A tryptophan on one of the target's helices is the landmark of this site, with a glutamine and a tyrosine nearby and charged strand residues alongside. The target is a nuclear transport factor 2 family protein from a Xanthomonadales bacterium, possibly just one domain of it, and the binder is a nanobody.

The target sequence: MWALLLTLLLVGCASTSPSSSGRSTGSTAAVVQGYEAAFNAHSPEQVGRWLHEELSWLAIDGDQVRVEARGRAAMLQWLHGYFAQLPDVRAQIETFHGDGRYVAVHECLSWRHEGQARQQCAHGTYEIDNGLIRRVWYWPVEG

The starting nanobody: QVQLQESGGGLVQPGGSLRLSCAASGTTSDIDMMGWYRQAPGKERELVASILSRFIKLYAESVEGRFTISRDNVKNTLYLQMNSLKPEDTAMYYCRDLLSNSWGQGTQVTVSS

Computed backbone of the complex, before any changes:
């Protein structure tokens, strides 16, 4: 009575790290992702870890640029008020075409208002200096 | 000390328009974080519209498409353009600086035939 031992050689599947196609994976993108996580924790203290002391938060309107917040301290004060007004706000920041200093983003903020889901999205650019956000430019919200 | 003074309220017929103004003084530069609230008799104060940044404007569903919030940073003045006014828009309207949590004294809007 002959037993045919079929030895199945399991070829080990090489573990492939997932890679987001079409997304920036550079060090500037990692800074933006860290900021996003801190923002979504609704912790101005945690957000402050990602901000340069001389931060500029900028709004673009055609040919004009306006400073919405100047300095880390002013931004943290703004965030305290912002989270108080929008206690369920979440940011989703998608990064594109970053280099060692700049990264383009598409940012969406979502919240609930009178039981209805709301969303606003805008294009922006983050400038990173030594792992800290030095400037952010936002174009007008989509729509 | 942030100080806020509303103006532009009044009596108007249904379908009419008003423009409210809120002159702000004592604010720090360039931060757009202000809003309009209203309170009708026997009701809670409710958000009408706010600016949280130059780009982020919020409207109550009941006024969306009829009301427009704006700010003139040179004059440091917040505006509320109110079109197609309805009797249910009758209320005391208040300006608020969201950063300092300062309120104005209010301006009455009455929509009556």

All structures are computed, and each effect comes from comparing predicted interfaces, with nothing measured. Numbering runs sequentially along each chain, without an antibody scheme. Mutated residues always belong to the binder, and the residues they touch belong to the target. Each variant is built on, and compared with, the best design so far, called the baseline.

In which direction does Ser53Thr/Leu99Asn/Ser100Thr push predicted binding? Ser53 in CDR2 grazes Glu68, while in CDR3 Leu99 brushes Gln77 and Trp78 and Ser100 has no lasting partner.

Downward. The variant cannot be placed reliably on the target, and such faint original contacts do not explain why.

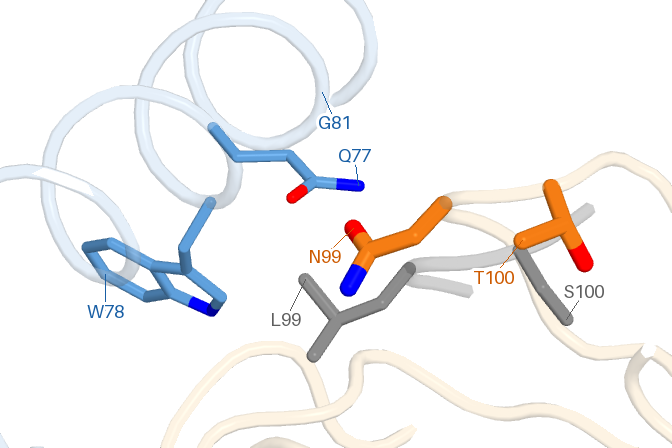
Leu99Asn and Ser100Thr near target Gln77, Trp78 and Gly81, with old side chains gray, new ones orange and target residues blue. Dashes in these pictures mark polar contacts in a single prediction; some don't hold up in repeat predictions, and the text doesn't count them.

Is predicted binding diminished in the Lys57Leu/Arg96Gly/Leu99Tyr variant? Lys57 in CDR2 skims Gln120, Arg96 in CDR3 has no steady contact, and Leu99 brushes the helix.

Yes, diminished, and the placement is again uncertain. Two positive charges disappear, and glycine may loosen the base of CDR3, but the contacts identify no cause.

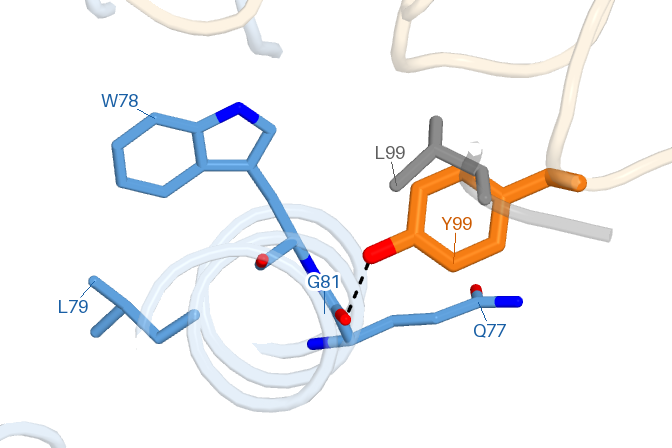
Leu99Tyr beside target Gln77, Trp78 and Gly81.

Would Asp32Trp/Phe55Ile/Leu98His weaken or strengthen the modelled grip? Asp32 in CDR1 has no regular partner, Phe55 in CDR2 lies against Ala59, Tyr138, Trp139 and Pro140, and Leu98 in CDR3 rests on Gln85.

Weaken it. No dependable pose emerges. Isoleucine may cover that largely nonpolar patch less well than a flat ring, though the other mutations could also be responsible.

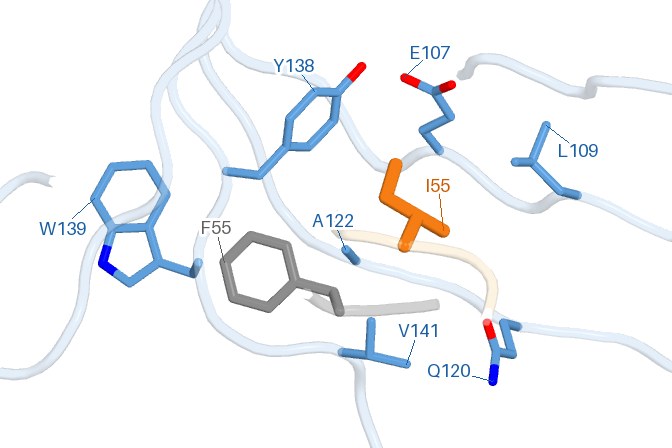
Phe55Ile with target Tyr138, Trp139 and Val141.

Is the binder predicted to bind better with Ile56Leu/Leu98Ile? Ile56 in CDR2 touches Tyr82, and Leu98 touches Gln85.

Yes, better, and this becomes the baseline. Leu56 keeps Tyr82 and also reaches Trp111, while Ile98 stays on Gln85. Leucine branches farther from the backbone, which may help it span both aromatic rings, but neither mutation is tested alone.

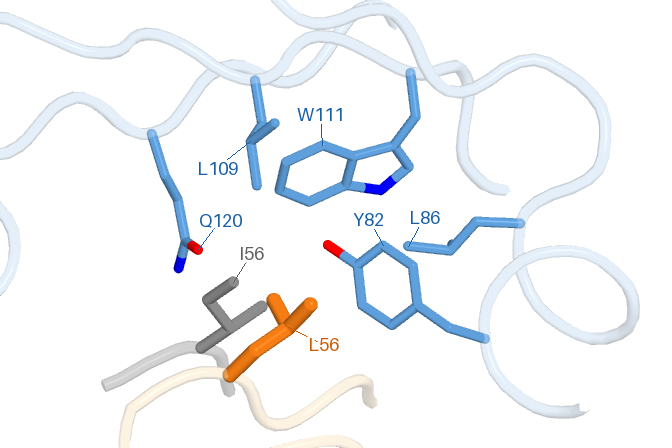
Ile56Leu with target Tyr82, Leu86 and Trp111.

Which way does Leu52Gly/Leu99Asn move predicted binding? Leu52 in CDR2 nestles against Tyr82, Gln85 and Leu86 and has a backbone hydrogen bond with Trp78. Leu99 only skims Gln77, Trp78 and Gly81.

Sharply downward, with no trustworthy pose. Glycine removes a well-fitted hydrophobic side chain, making position 52 the likelier source of the loss.

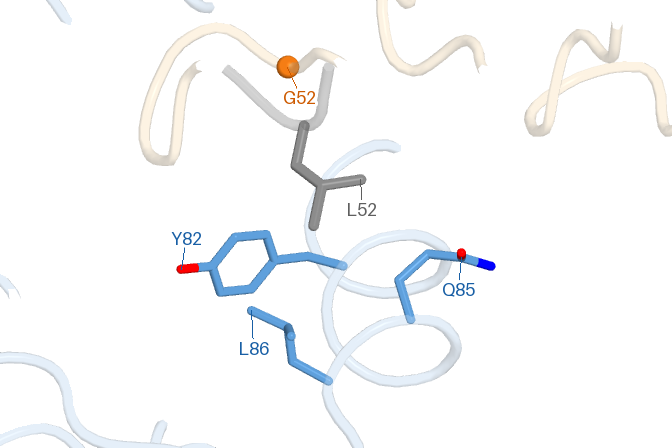
Leu52Gly near target Tyr82, Gln85 and Leu86, with the variant laid onto the earlier design's pose.

Is modelled binding diminished in the Asp30Glu/Arg54Gly/Leu58Met variant? Asp30 in CDR1 grazes Val67, Glu68 and Arg70. In CDR2, Arg54 lies along the like-charged Arg66 and along Glu68, with which it has a backbone hydrogen bond, and Leu58 meets Leu86 and Trp111.

Yes, greatly, and the pose is unresolved. Losing arginine's long side chain probably leaves the strand uncovered, and flexible methionine may fit less snugly than leucine.

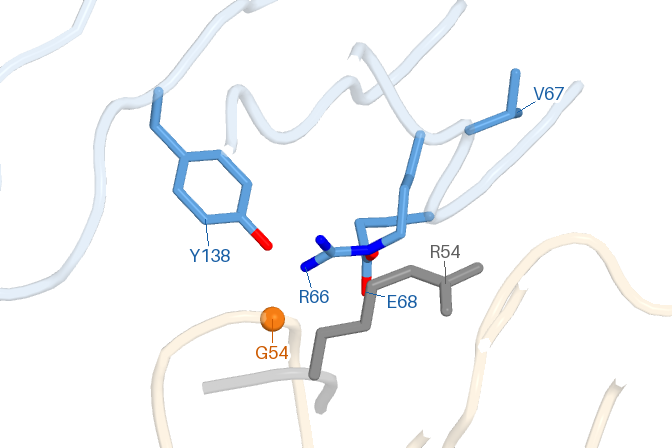
Arg54Gly beside target Arg66, Val67 and Glu68.

Should we expect Leu52Pro/Leu58Phe/Leu99Tyr to weaken or strengthen the grip? Leu52 and Leu58 share Leu86 within the patch around Tyr82 and Trp111, while Leu99 skims the helix.

Weaken it severely, leaving no clear placement. Proline restricts the backbone and phenylalanine needs more room, so either might spoil the fit of CDR2.

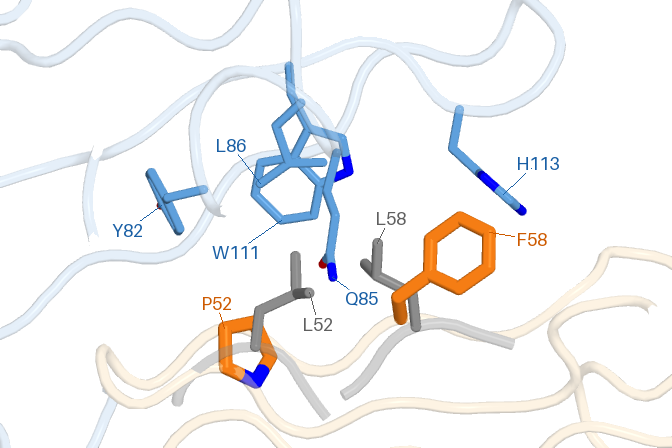
Leu52Pro and Leu58Phe with target Tyr82, Leu86 and Trp111.

Does the binder bind better in the model with Ile31Phe/Met33Ile/Leu99Asn? In CDR1, Ile31 leans on Trp78 and Met33 covers Trp78, Gly81 and Tyr82. Leu99 touches the helix only lightly.

Yes, better, and all three mutations carry forward. Phe31 reaches Glu68, Ala69 and Ala74, and Ile33 keeps methionine's partners. Asn99 hydrogen-bonds to the backbone of Gln77, and the binder's unchanged Asp32 also gains a hydrogen bond to Gln77. Broader packing and new polar bonds plausibly work together, since Leu99Asn has already appeared in two losing combinations.

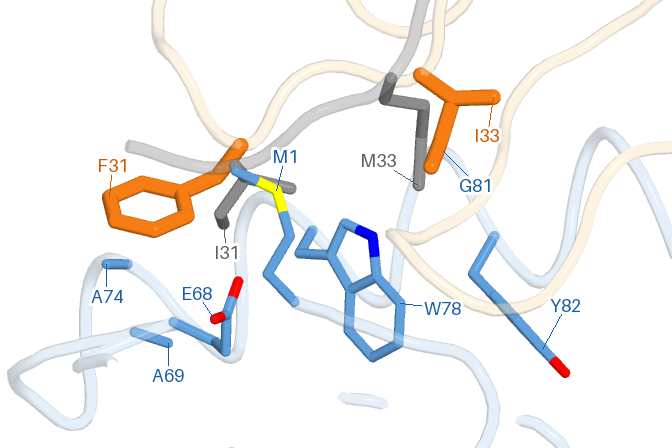
Ile31Phe and Met33Ile with target Glu68, Ala74, Trp78 and Tyr82.

In which direction does Ile33Leu/Arg54Leu/Phe55Val push computed binding? Ile33 covers Trp78, Gly81 and Tyr82, Arg54 lies by Arg66 and now forms a salt bridge with Glu68, and Phe55 touches Ala59, Pro140 and Val141.

Steeply downward, and the pose is in doubt. Leucine cannot form that salt bridge and valine offers less surface than a ring, both plausible costs.

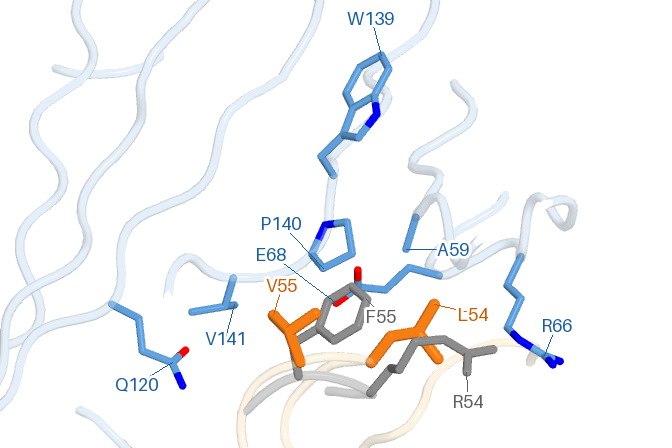
Phe55Val and Arg54Leu near target Arg66, Glu68, Pro140 and Val141.

Is predicted binding diminished in the Ser50Gln/Leu52Phe/Leu58Val variant? Ser50 in CDR2 touches Gln85, Leu52 sits against Tyr82, Gln85 and Leu86, and Leu58 against Leu86 and Trp111.

Yes, severely. Gln50 adds a hydrogen bond to Gln85, Phe52 keeps leucine's partners, and Val58 trades Leu86 for His113. Elsewhere, the binder's Phe31 slides from Ala74 to Met75 and Trp78, and both hydrogen bonds to Gln77 vanish. Resizing these side chains seems to shift the binder, at a cost that one new bond cannot repay.

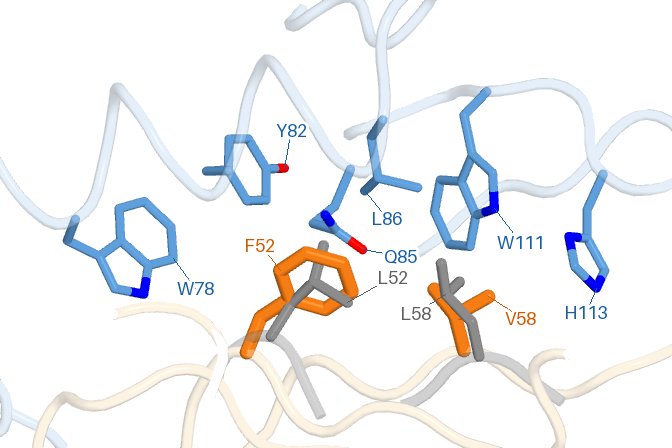
Leu52Phe and Leu58Val with target Tyr82, Leu86, Trp111 and His113.

Would Asp32Arg/Leu58Phe loosen or tighten the predicted grip? Asp32 hydrogen-bonds to Gln77, and Leu58 lies against Leu86 and Trp111.

Loosen it drastically, with no credible pose. Phe58 again accompanies a large loss, suggesting crowding, though reversing the charge at position 32 may contribute.

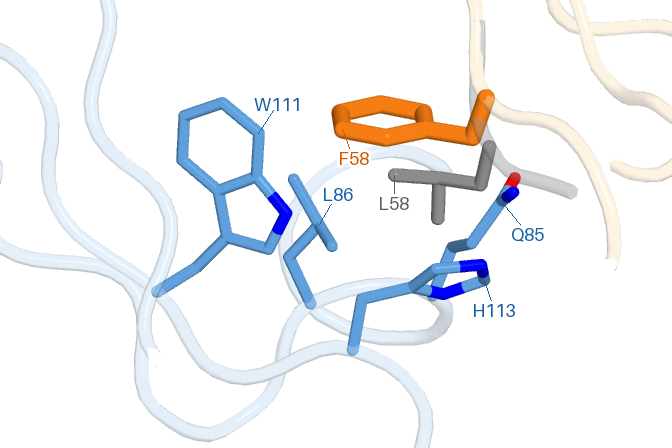
Leu58Phe beside target Leu86, Trp111 and His113.

Is the binder expected to bind better with Ser29Arg/Ile33Val/Leu52Tyr? Ser29 in CDR1 grazes Gln77, while Ile33 and Leu52 cover the helix between Trp78 and Leu86.

No, far worse, and its position is uncertain. Valine may leave a gap over Gly81, and tyrosine may be too bulky where smaller and larger replacements alike have fared badly.

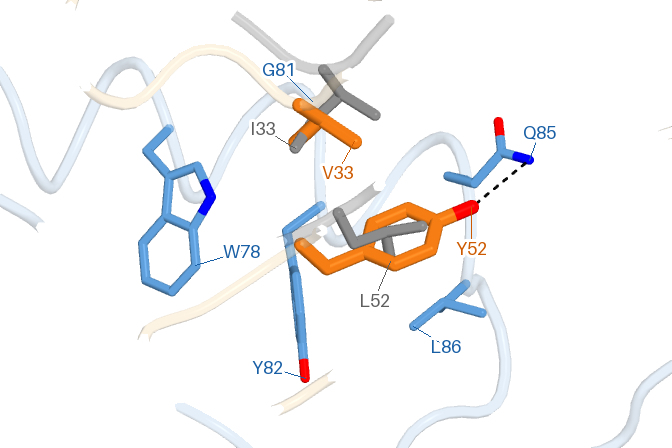
Leu52Tyr and Ile33Val with target Trp78, Gly81, Tyr82 and Leu86.

Where does Arg54Leu/Leu58Ala send predicted binding? Arg54 pairs with Glu68 next to Arg66, and Leu58 contacts Leu86 and Trp111.

Far downward, without a settled pose. The variant gives up a salt bridge and hydrophobic bulk together. Whatever relief comes from removing a positive charge near Arg66 appears insufficient.

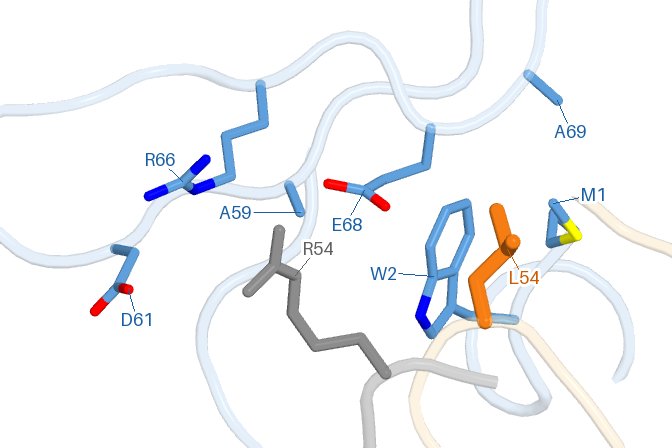
Arg54Leu near target Arg66 and Glu68, with the variant laid onto the earlier design's pose.

Is computed binding diminished in the Asp32Thr/Tyr59Val/Asn99Arg variant? Asp32 and Asn99 both hydrogen-bond to Gln77, and Tyr59 in CDR2 has a backbone hydrogen bond with His113.

Yes, diminished. Val59 keeps the His113 bond, and Arg99 lies along Gln77 with a backbone hydrogen bond, but Thr32 has no steady partner. The binder's Phe31 also leaves Ala69 and Ala74, and Leu58 leaves Trp111. These scattered losses, with little in return, may explain the decline.

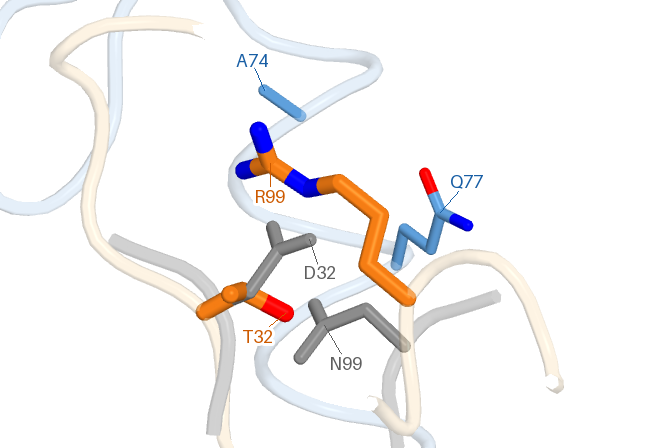
Asn99Arg and Asp32Thr near target Ala74 and Gln77, with the old binder laid onto the new pose.

Does Ser29Ile/Ser53Thr weaken or strengthen the modelled grip? Ser29 just reaches Gln77, and Ser53 now grazes Trp78.

Strengthens it, giving a new baseline. Ile29 settles against Ala74, Gln77 and Trp78, and Thr53 presses on Trp78. The binder's Asp30 gains Val67, and Phe31 exchanges Ala69 and Ala74 for a main-chain pairing with Glu68 and a backbone hydrogen bond with Trp78. Asp32 loses its bond to Gln77. Extra nonpolar surface around the tryptophan probably outweighs the losses, although Ser53Thr also featured in an earlier losing variant.

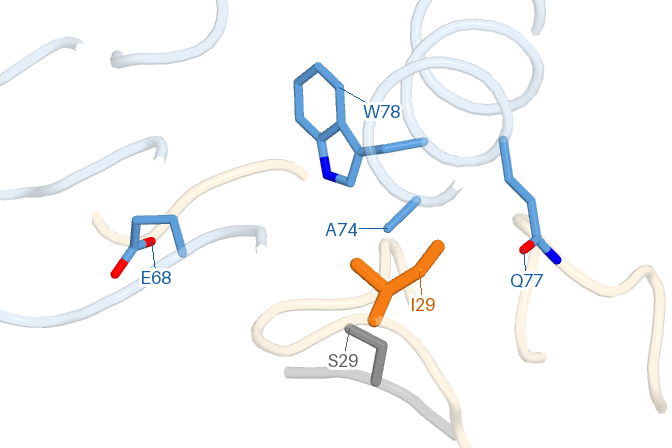
Ser29Ile with target Ala74, Gln77 and Trp78, with the old binder laid onto the new pose.

Is binding predicted to be better with Asp32Pro/Ser100Thr/Asn101Asp? Ser100 brushes Gln77, while Asp32 and CDR3's Asn101 have no steady contacts.

Yes, better, and the mutations are kept. Thr100 and the binder's Asn99 now rest against Gln77, although Leu56 loses Gln120 and Leu58 loses Leu86. Pro32 and Asp101 find no lasting partners. Threonine's methyl may improve packing and proline may stiffen CDR1, but the contacts explain the gain only partly.

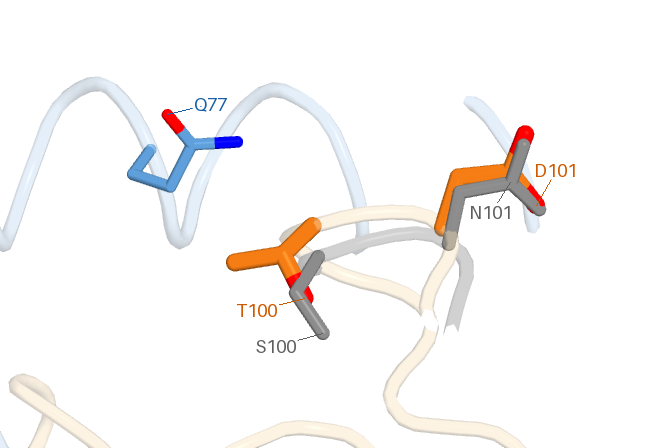
Ser100Thr and Asn101Asp near target Gln77.

This variant is the best overall, with a confidently modelled interface and far better predicted binding than the start.

Its sequence: QVQLQESGGGLVQPGGSLRLSCAASGTTIDFPIMGWYRQAPGKERELVASILTRFLKLYAESVEGRFTISRDNVKNTLYLQMNSLKPEDTAMYYCRDINTDSWGQGTQVTVSS

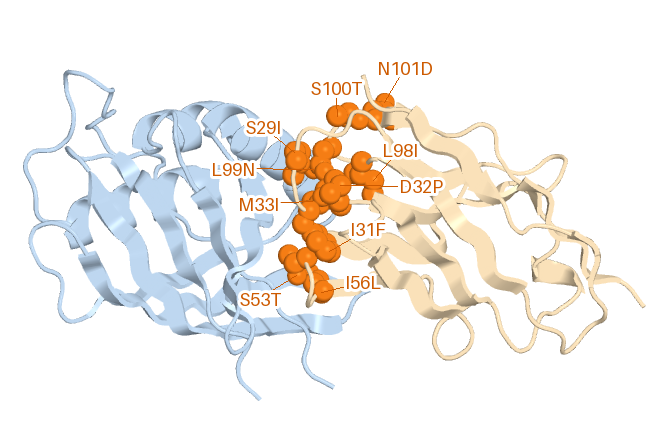
The whole final complex, with the target pale blue, the binder pale orange and side chains that differ from the start as orange spheres.

The predictions favor close nonpolar packing along the target's helix: binder Ile29, Ile33 and Thr53 around Trp78, Leu52 against Tyr82, Gln85 and Leu86, and Ile98 over Gly81 and Gln85. Nearby polar groups suit modest side chains, with binder Asn99 bonding to the helix backbone, Thr100 against Gln77 and Ser50 bonding to Gln85.

On the target's strands, they favor main-chain pairing of binder Asp30 and Phe31 with Glu68, and salt bridges from binder Arg54 to Glu68 and from Asp30 to Arg70. Binder leucines at 56 and 58 cover Trp111 and His113, and an aromatic ring at 55 covers Pro140 and Val141.

They disfavor replacing the binder's Leu52, Arg54, Phe55 or Leu58, or changing Ile33 to leucine or valine, though each warning rests on combined mutations. The predicted gains come with small changes of shape in the core and fuller contact at its rim.